Substitutions in a minibinder against DNA polymerase III subunit chi

The target is DNA polymerase III subunit chi from Alteromonadaceae, modelled with this sequence: MPIVTFYQLDNNSQDAKQDILKACSYLLLETVKKRKWAAVLCIDKQQAEGVDEFVWQHPVDSFIPHNLVGEGPKQGTPAEITWLGQALNSRHTLINLSQTMIENHRQYQHIIDFVPVEETQKQQARERYKQYKLAGCNMQFTPANQINESN

The starting design is a minibinder of 69 residues: MTLEELIQKAAKDFVKALPDFGPQEDIADYLLLFYLHILKRTGSEEEAYEEFERKVENFLSEFGIKLNN

The two are predicted to dock like this:
């Protein structure tokens, strides 16, 4: 059964989208450092292109080998960015930015999700948490501010 | 060291760090793309070379690999 981690976004954040992008880049680099391959699942192409552009520039003192689905080397890179309705290849880690339930969650060793501050999206994230728990996944819940600046 | 020499040296070290990423020539092509992305943003070959080298060196160091032997 996969580990499913929900990161709770900070209520004091002034830019929730940038906070998610920073967390995503940090988690991708940590995954690649462990020689694990990751996928990032976005809501749509626009979000995926935003993640791609951010990850080209972040982390500022390193980089993450990555590609958008349909681009990059034939065999892919350690970090593939895709969106709903596009190919989603099986990888060790899935970073779920789509705000949807991952129905084939057993194909992953680790699923990362987020709890946003907006009340409707927060309640939807709590419902995903409940569904993973009922499915028998190993649940983790932690503040997102523990990602940044960690060794 | 020329950019091409740095890219080829870095690609050899990437094969050691990430063997599943692909063959050396595919990694070298990807590293050139990374450099070109930096160059487009900075507008300066000298700044792009320095940022590229620093970021690649820092990435490889996470695997215990030093770019400059």
């Amino acid at each position: 059964m996969p580990i499913v981690t929900f990161y709770q976004l900070d209520n004091n954040s002034q830019d929730a989208k940038q906070d998610i992008l920073k967390a995503c880049s940090y988690l991708l680099l940590e995954t690649v450092k462990k020689r694990k391959w990751a996928a990032v699942l976005c809501i749509d192409k626009q979000q995926a292109e935003g993640v791609d552009e951010f990850v080209w520039q972040h982390p500022v003192d390193s980089f993450i080998p990555h590609n958008l689905v349909g681009e990059g080397p034939k065999q892919g890179t350690p970090a593939e960015i895709t969106w709903l309705g596009q190919a989603l290849n099986s990888r060790h880690t899935l970073i779920n930015l789509s705000q949807t339930m991952i129905e084939n969650h057993r194909q992953y060793q680790h699923i990362i999700d987020f709890v946003p501050v907006e009340e409707t999206q927060k309640q939807q994230a709590r419902e995903r948490y409940k569904q993973y728990k009922l499915a028998g996944c190993n649940m983790q819940f932690t503040p997102a501010n523990q990602i940044n600046e960690s060794n | 060291m020329t950019l091409e020499e740095l890219i080829q040296k870095a690609a050899k070290d990437f094969v050691k760090a990430l063997p599943d990423f692909g063959p050396q020539e595919d990694i070298a092509d990807y590293l050139l793309l990374f450099y070109l992305h930096i160059l487009k943003r900075t507008g300066s070959e000298e700044e792009a070379y320095e940022e590229f080298e620093r970021k690649v060196e820092n990435f490889l160091s996470e695997f215990g690999i030093k770019l400059n032997n």

Every structure and outcome here is a model's prediction, and none comes from an experiment.

1. We begin with A17E and L33F, in the binder's first and second helices. Predicted affinity is lower than for the starting design. E17 keeps the backbone hydrogen bond to target R35 and adds a salt bridge, while F33 touches target W56 as the leucine does. Elsewhere, binder L18 loses target V32 and binder K55 loses target V60. Those losses may outweigh the new charge pair, though we cannot assign them to either substitution.

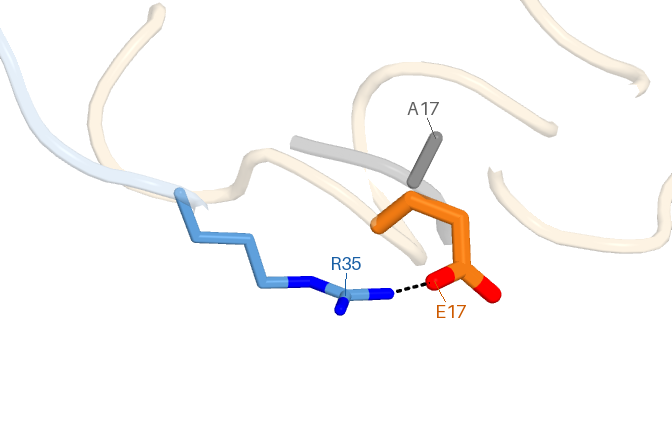
A17E beside target R35, with the old side chain in gray, the new one in orange and the target in blue. The close-ups each come from a single predicted structure, whose polar contacts are dashed; the description keeps to bonds found in a majority of the models.

2. Next comes E62R, in the third helix, which is expected to reduce affinity. The original glutamate forms a salt bridge with target K33. Arginine still reaches that lysine but brings a positive charge beside it, so the likely cause is an attraction turned into a repulsion.

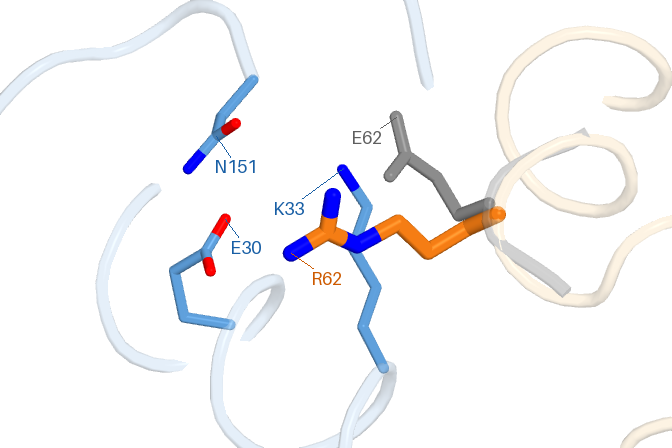
E62R with target E30, K33 and N151.

3. This variant combines F34N in the second helix with F63G in the third, for a large predicted loss. N34 still meets target W56 and the target's own F63, but offers these rings a small polar group. Glycine removes the binder ring that lies against target K33 and R35. Contacts with target L29 and V60 also disappear, and new hydrogen bonds to target W56 and Q57 apparently fail to compensate. Either substitution could be responsible.

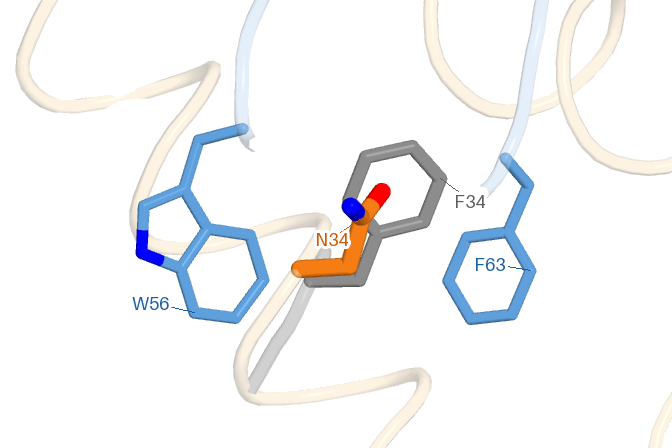
F34N with target W56 and F63.

4. L32N and L33K, neighbours in the second helix, are predicted to be tolerated, leaving affinity about the same. Binder position 32 has no lasting contact with the target before or after. The lysine at 33 preserves the contact with target W56, plausibly through its hydrocarbon stem. With no gain, we keep the starting design.

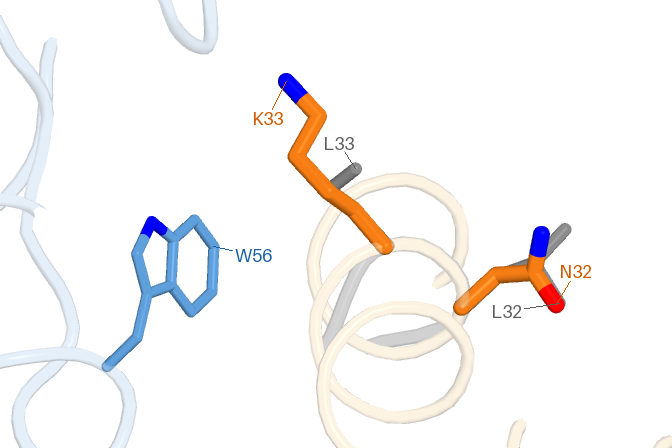
L32N and L33K with target W56.

5. With F63Y, the design is expected to be a much weaker binder. Tyrosine stays against target R35, leaves target K33 and forms a hydrogen bond to the backbone of target V32. Farther away, binder K55 loses target V60. Only a hydroxyl has been added, which suggests that accommodating a polar group here disturbs the fit by more than the hydrogen bond repays.

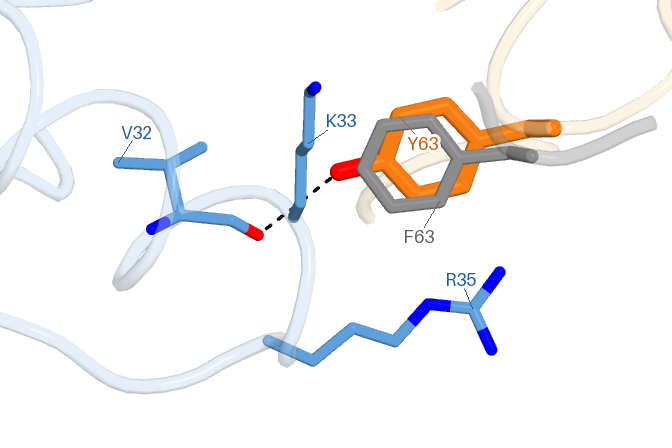
Binder F63Y with target V32, K33 and R35.

6. V56I, in the third helix, leaves predicted affinity essentially unchanged. Both valine and isoleucine touch target F63. There seems to be room for the extra carbon but no reward for it, and the substitution is not carried forward.

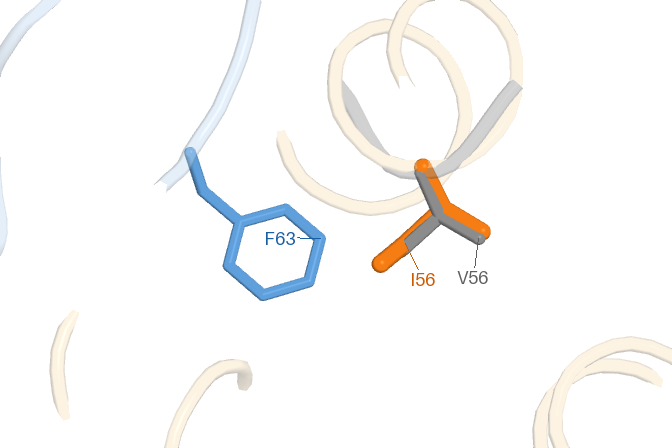
V56I beside target F63.

7. Now we pair R41E in the second helix with F63Q. Together they are predicted to be severely damaging. E41 still touches target Q57 but places a negative charge near target E53. Q63 hydrogen bonds to target R35, replacing the ring's contacts with that residue and target K33. Nonpolar contacts elsewhere fall away too, including that of binder F59 with target L29. Charge repulsion and the missing ring may both contribute.

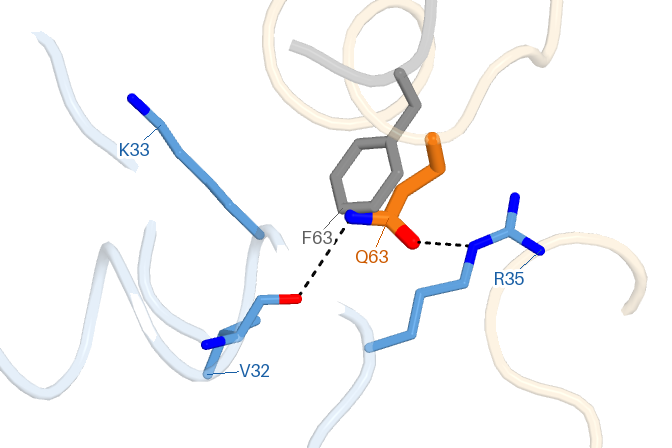
Binder F63Q with target V32, K33 and R35.

8. L18E, in the loop after the first helix, comes with L33E, and predicted affinity is lower. Binder position 18 trades a nonpolar contact with target V32 for a hydrogen bond to target W37, while position 33 lets go of target W56. Several other contacts rearrange. Charged carboxylates are probably poor partners for these hydrophobic surfaces, although the two effects cannot be separated.

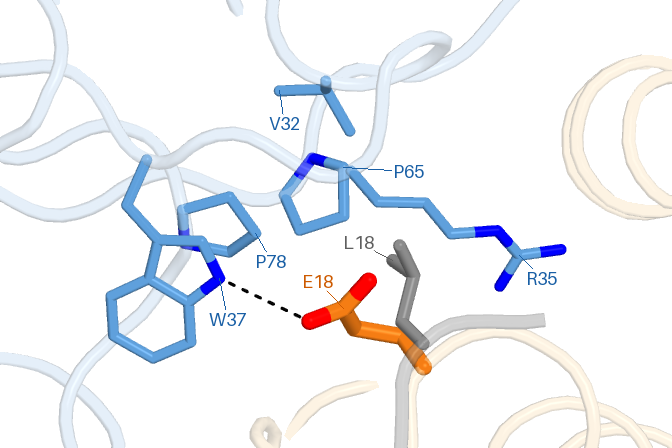
L18E with target V32, R35, W37, P65 and P78.

9. Here is F34N alone, which is expected to reduce affinity. Asparagine remains beside target W56 and F63, and binder Y30 and L31 gain contact with the latter, yet that seems not to replace a phenyl ring among aromatic neighbours. The predicted loss is smaller than in variant 3, suggesting that F63G adds damage of its own there.

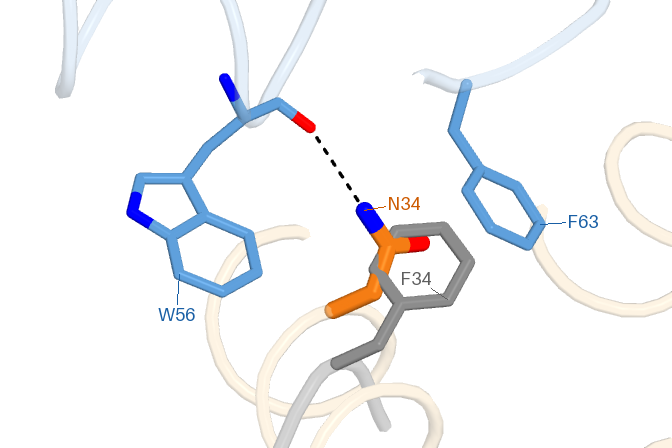
The single substitution F34N with target W56 and F63.

10. F59R, in the third helix, brings a large predicted loss. The phenylalanine sits in a hydrophobic patch formed by target L29, V32, F63 and P65. With arginine, the binder cannot be placed reliably, so we have no new contacts to read. A reasonable inference is that this patch cannot accommodate a buried charge.

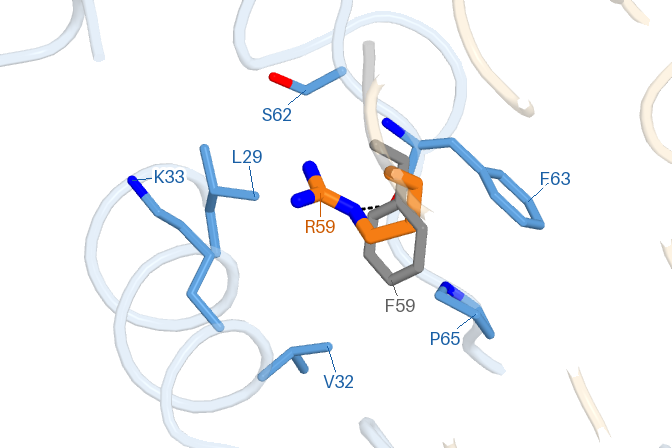
F59R with target residues including L29, V32, F63 and P65.

11. For Y30F, in the second helix, predicted affinity is about the same. Removing the hydroxyl costs a hydrogen bond to the backbone of target H66, but the ring stays against target W56 and P65 and also reaches target F63. The bond appears dispensable, or is offset by new contacts here and elsewhere. The starting sequence remains the best design so far.

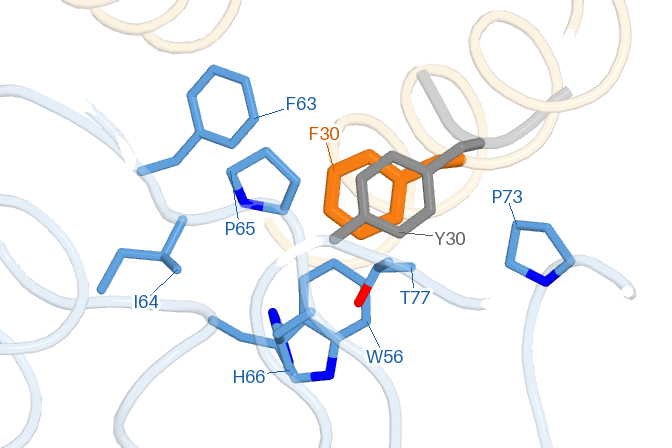
Y30F with target residues including W56, F63, P65 and H66.

12. The next variant carries K55N in the third helix and is expected to be a far weaker binder. Lysine lies along target V60 and S62. The shorter asparagine touches target D61 and S62 but misses V60. This target loop may favor a long side chain, and its acidic D61 may also favor a positive charge nearby.

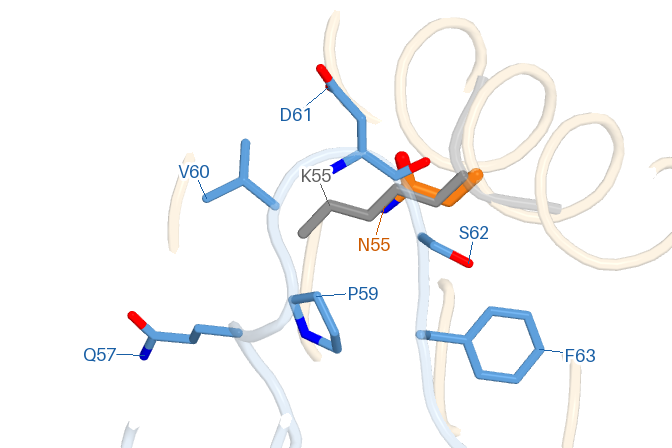
K55N with target Q57 and the loop from P59 to F63.

13. F14W, in the first helix, is predicted to be damaging. Tryptophan keeps the contact with target F63 and extends to target P65. However, binder L18 loses target V32 and binder F21 loses target T77, so the larger ring may make room for itself by displacing the neighbouring binder loop.

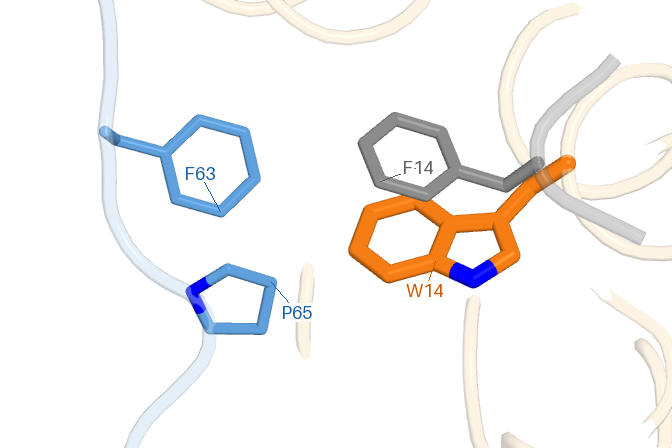
F14W with target F63 and P65.

14. D29E, in the second helix, gives neither a predicted gain nor a predicted loss. Neither side chain engages the target consistently, and the charge is conserved, so the interface probably feels little difference. We retain the aspartate.

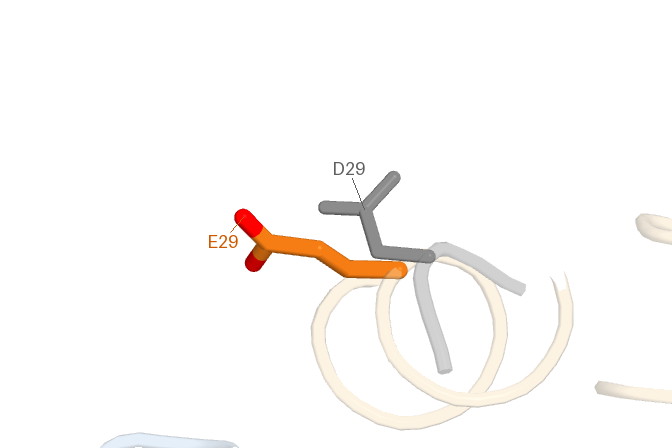
D29E, with no target residue close enough to be drawn.

15. L33Y is predicted to be tolerated, without a gain, and is not adopted. Tyrosine rests against target W56 just as leucine does. Together with the lysine in variant 4, this suggests that binder position 33 accepts quite different side chains that can reach the tryptophan.

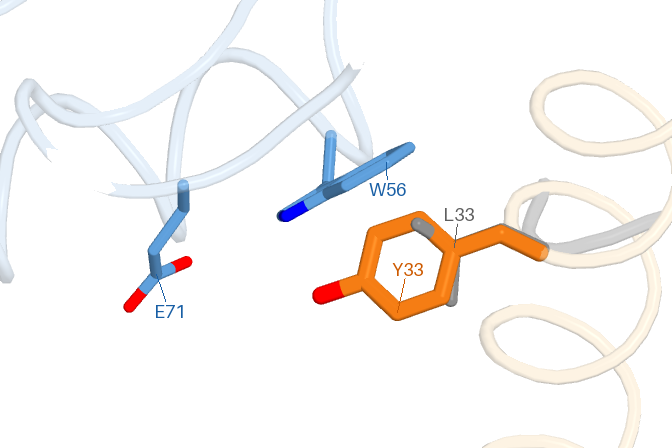
L33Y with target W56 and E71.

16. Now we combine H37K in the second helix with K55R, and predicted affinity is higher. K37 touches target W56, as the histidine does. R55 keeps the lysine's contacts with target V60 and S62, adds target Q57 and D61, and hydrogen bonds to the backbone of target W56 and S62. Binder Y30 also gains target F63. Arginine's long reach and hydrogen bond donors offer a plausible explanation, but neither substitution is tested alone. Both are carried forward in the new best design so far.

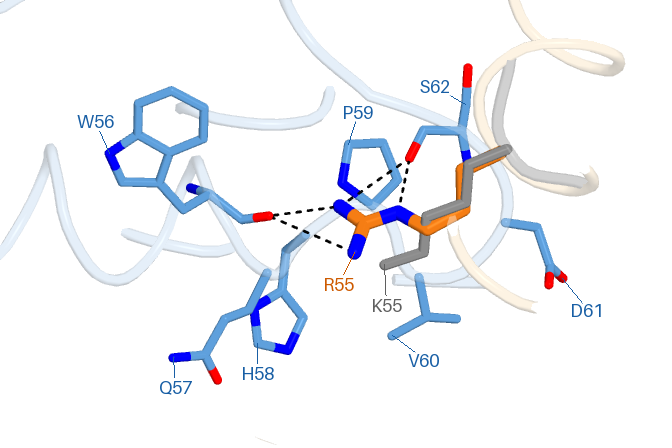
K55R with the target stretch from W56 to S62.

17. On that background, L18A and Y30E leave predicted affinity about level. A18 loses target V32 and only grazes target R35. E30 touches target T77, giving up the tyrosine's contacts with target W56, F63, P65 and P73 and its bond to the H66 backbone. Meanwhile, binder F21 shifts from target P65 toward V32, R35 and W37. That may compensate, but the contacts do not fully explain why so much change costs so little. We keep neither substitution.

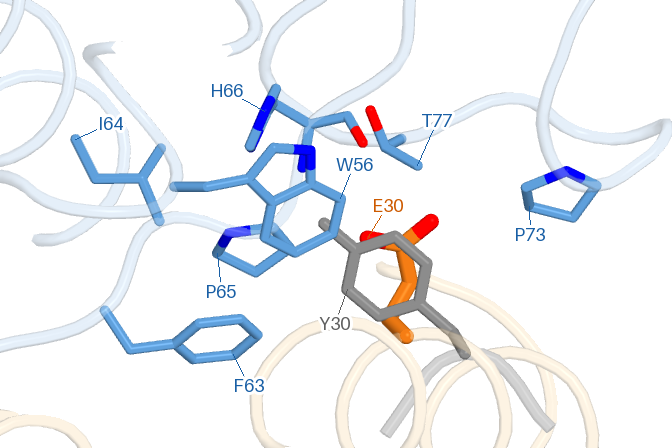
Y30E with target residues including W56, F63, P65, H66 and T77.

18. L18W together with F59Y is expected to reduce affinity relative to the best design so far. W18 keeps target V32 and spreads over target R35, W37 and P78, while binder D20 loses W37. Y59 retains target V32, F63 and P65 but no longer reaches L29. Crowding in the binder loop or a hydroxyl in the hydrophobic patch could explain the result, and the pair is set aside.

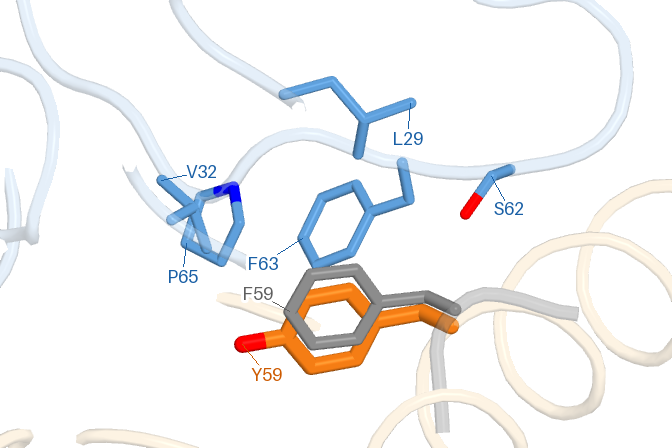
F59Y with target L29, V32, S62, F63 and P65.

19. F21M, in the loop between the first two helices, is predicted to be advantageous. Methionine touches the same target residues as phenylalanine: P65, T77 and P78. Around it, binder F14 and L18 gain target P65 and binder Y30 gains target T77, while binder F63 loses target K33. The slimmer, flexible side chain may let its neighbours settle closer to the target. This substitution is kept.

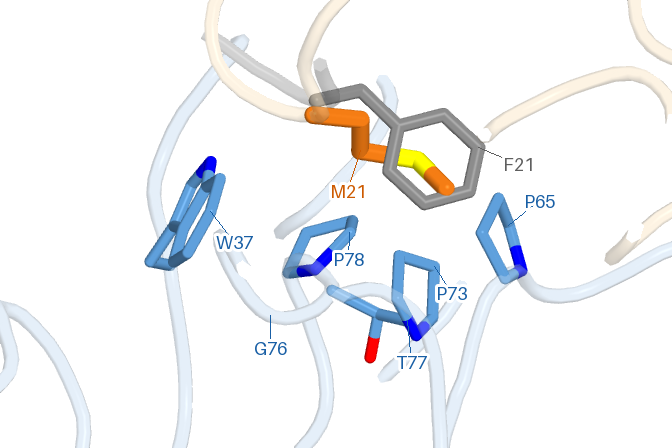
F21M with target residues including P65, T77 and P78.

The best design overall carries F21M, H37K and K55R. Its interface is modelled with confidence, and it is expected to be a much stronger binder than the starting design.

Its sequence is: MTLEELIQKAAKDFVKALPDMGPQEDIADYLLLFYLKILKRTGSEEEAYEEFERRVENFLSEFGIKLNN

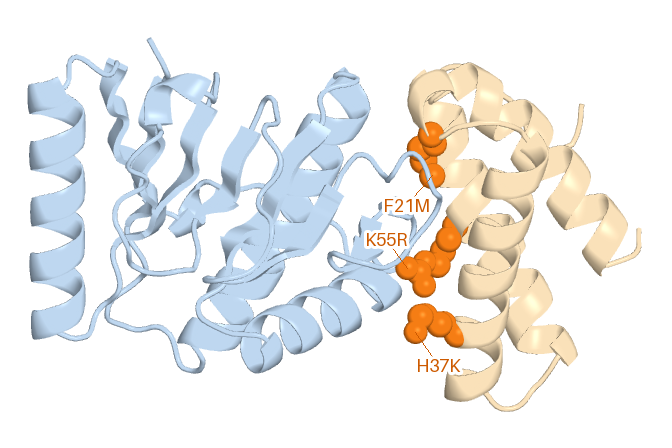
The whole final complex, with the target in pale blue, the binder in pale orange and the side chains changed by F21M, H37K and K55R as orange spheres.

So what does this target want from a binder? The predictions favor a hydrophobic centre, with phenylalanine at binder position 59 against target L29, V32, F63 and P65, at 34 against target W56 and F63, and at 14 against target F63 and P65. They also favor phenylalanine at binder position 63, beside target R35, and flexible methionine at 21, against target P65, T77 and P78.

Around that centre, they favor an acidic side chain at binder position 62 to pair with target K33, and a long, positive one at 55 to follow the target loop around V60 to S62. Arginine does best there, in company with lysine at binder position 37. Binder positions 30, 32 and 33 allow more freedom, and 29 and 56 accept conservative substitutions.

The predictions argue against a charge at binder position 59, a positive residue at 62, a short polar residue at 34 or 55, extra bulk at 14 and even an added hydroxyl at 63. On this surface, a new hydrogen bond or salt bridge is not enough to promise higher predicted affinity, especially when the surrounding nonpolar contacts are lost along the way.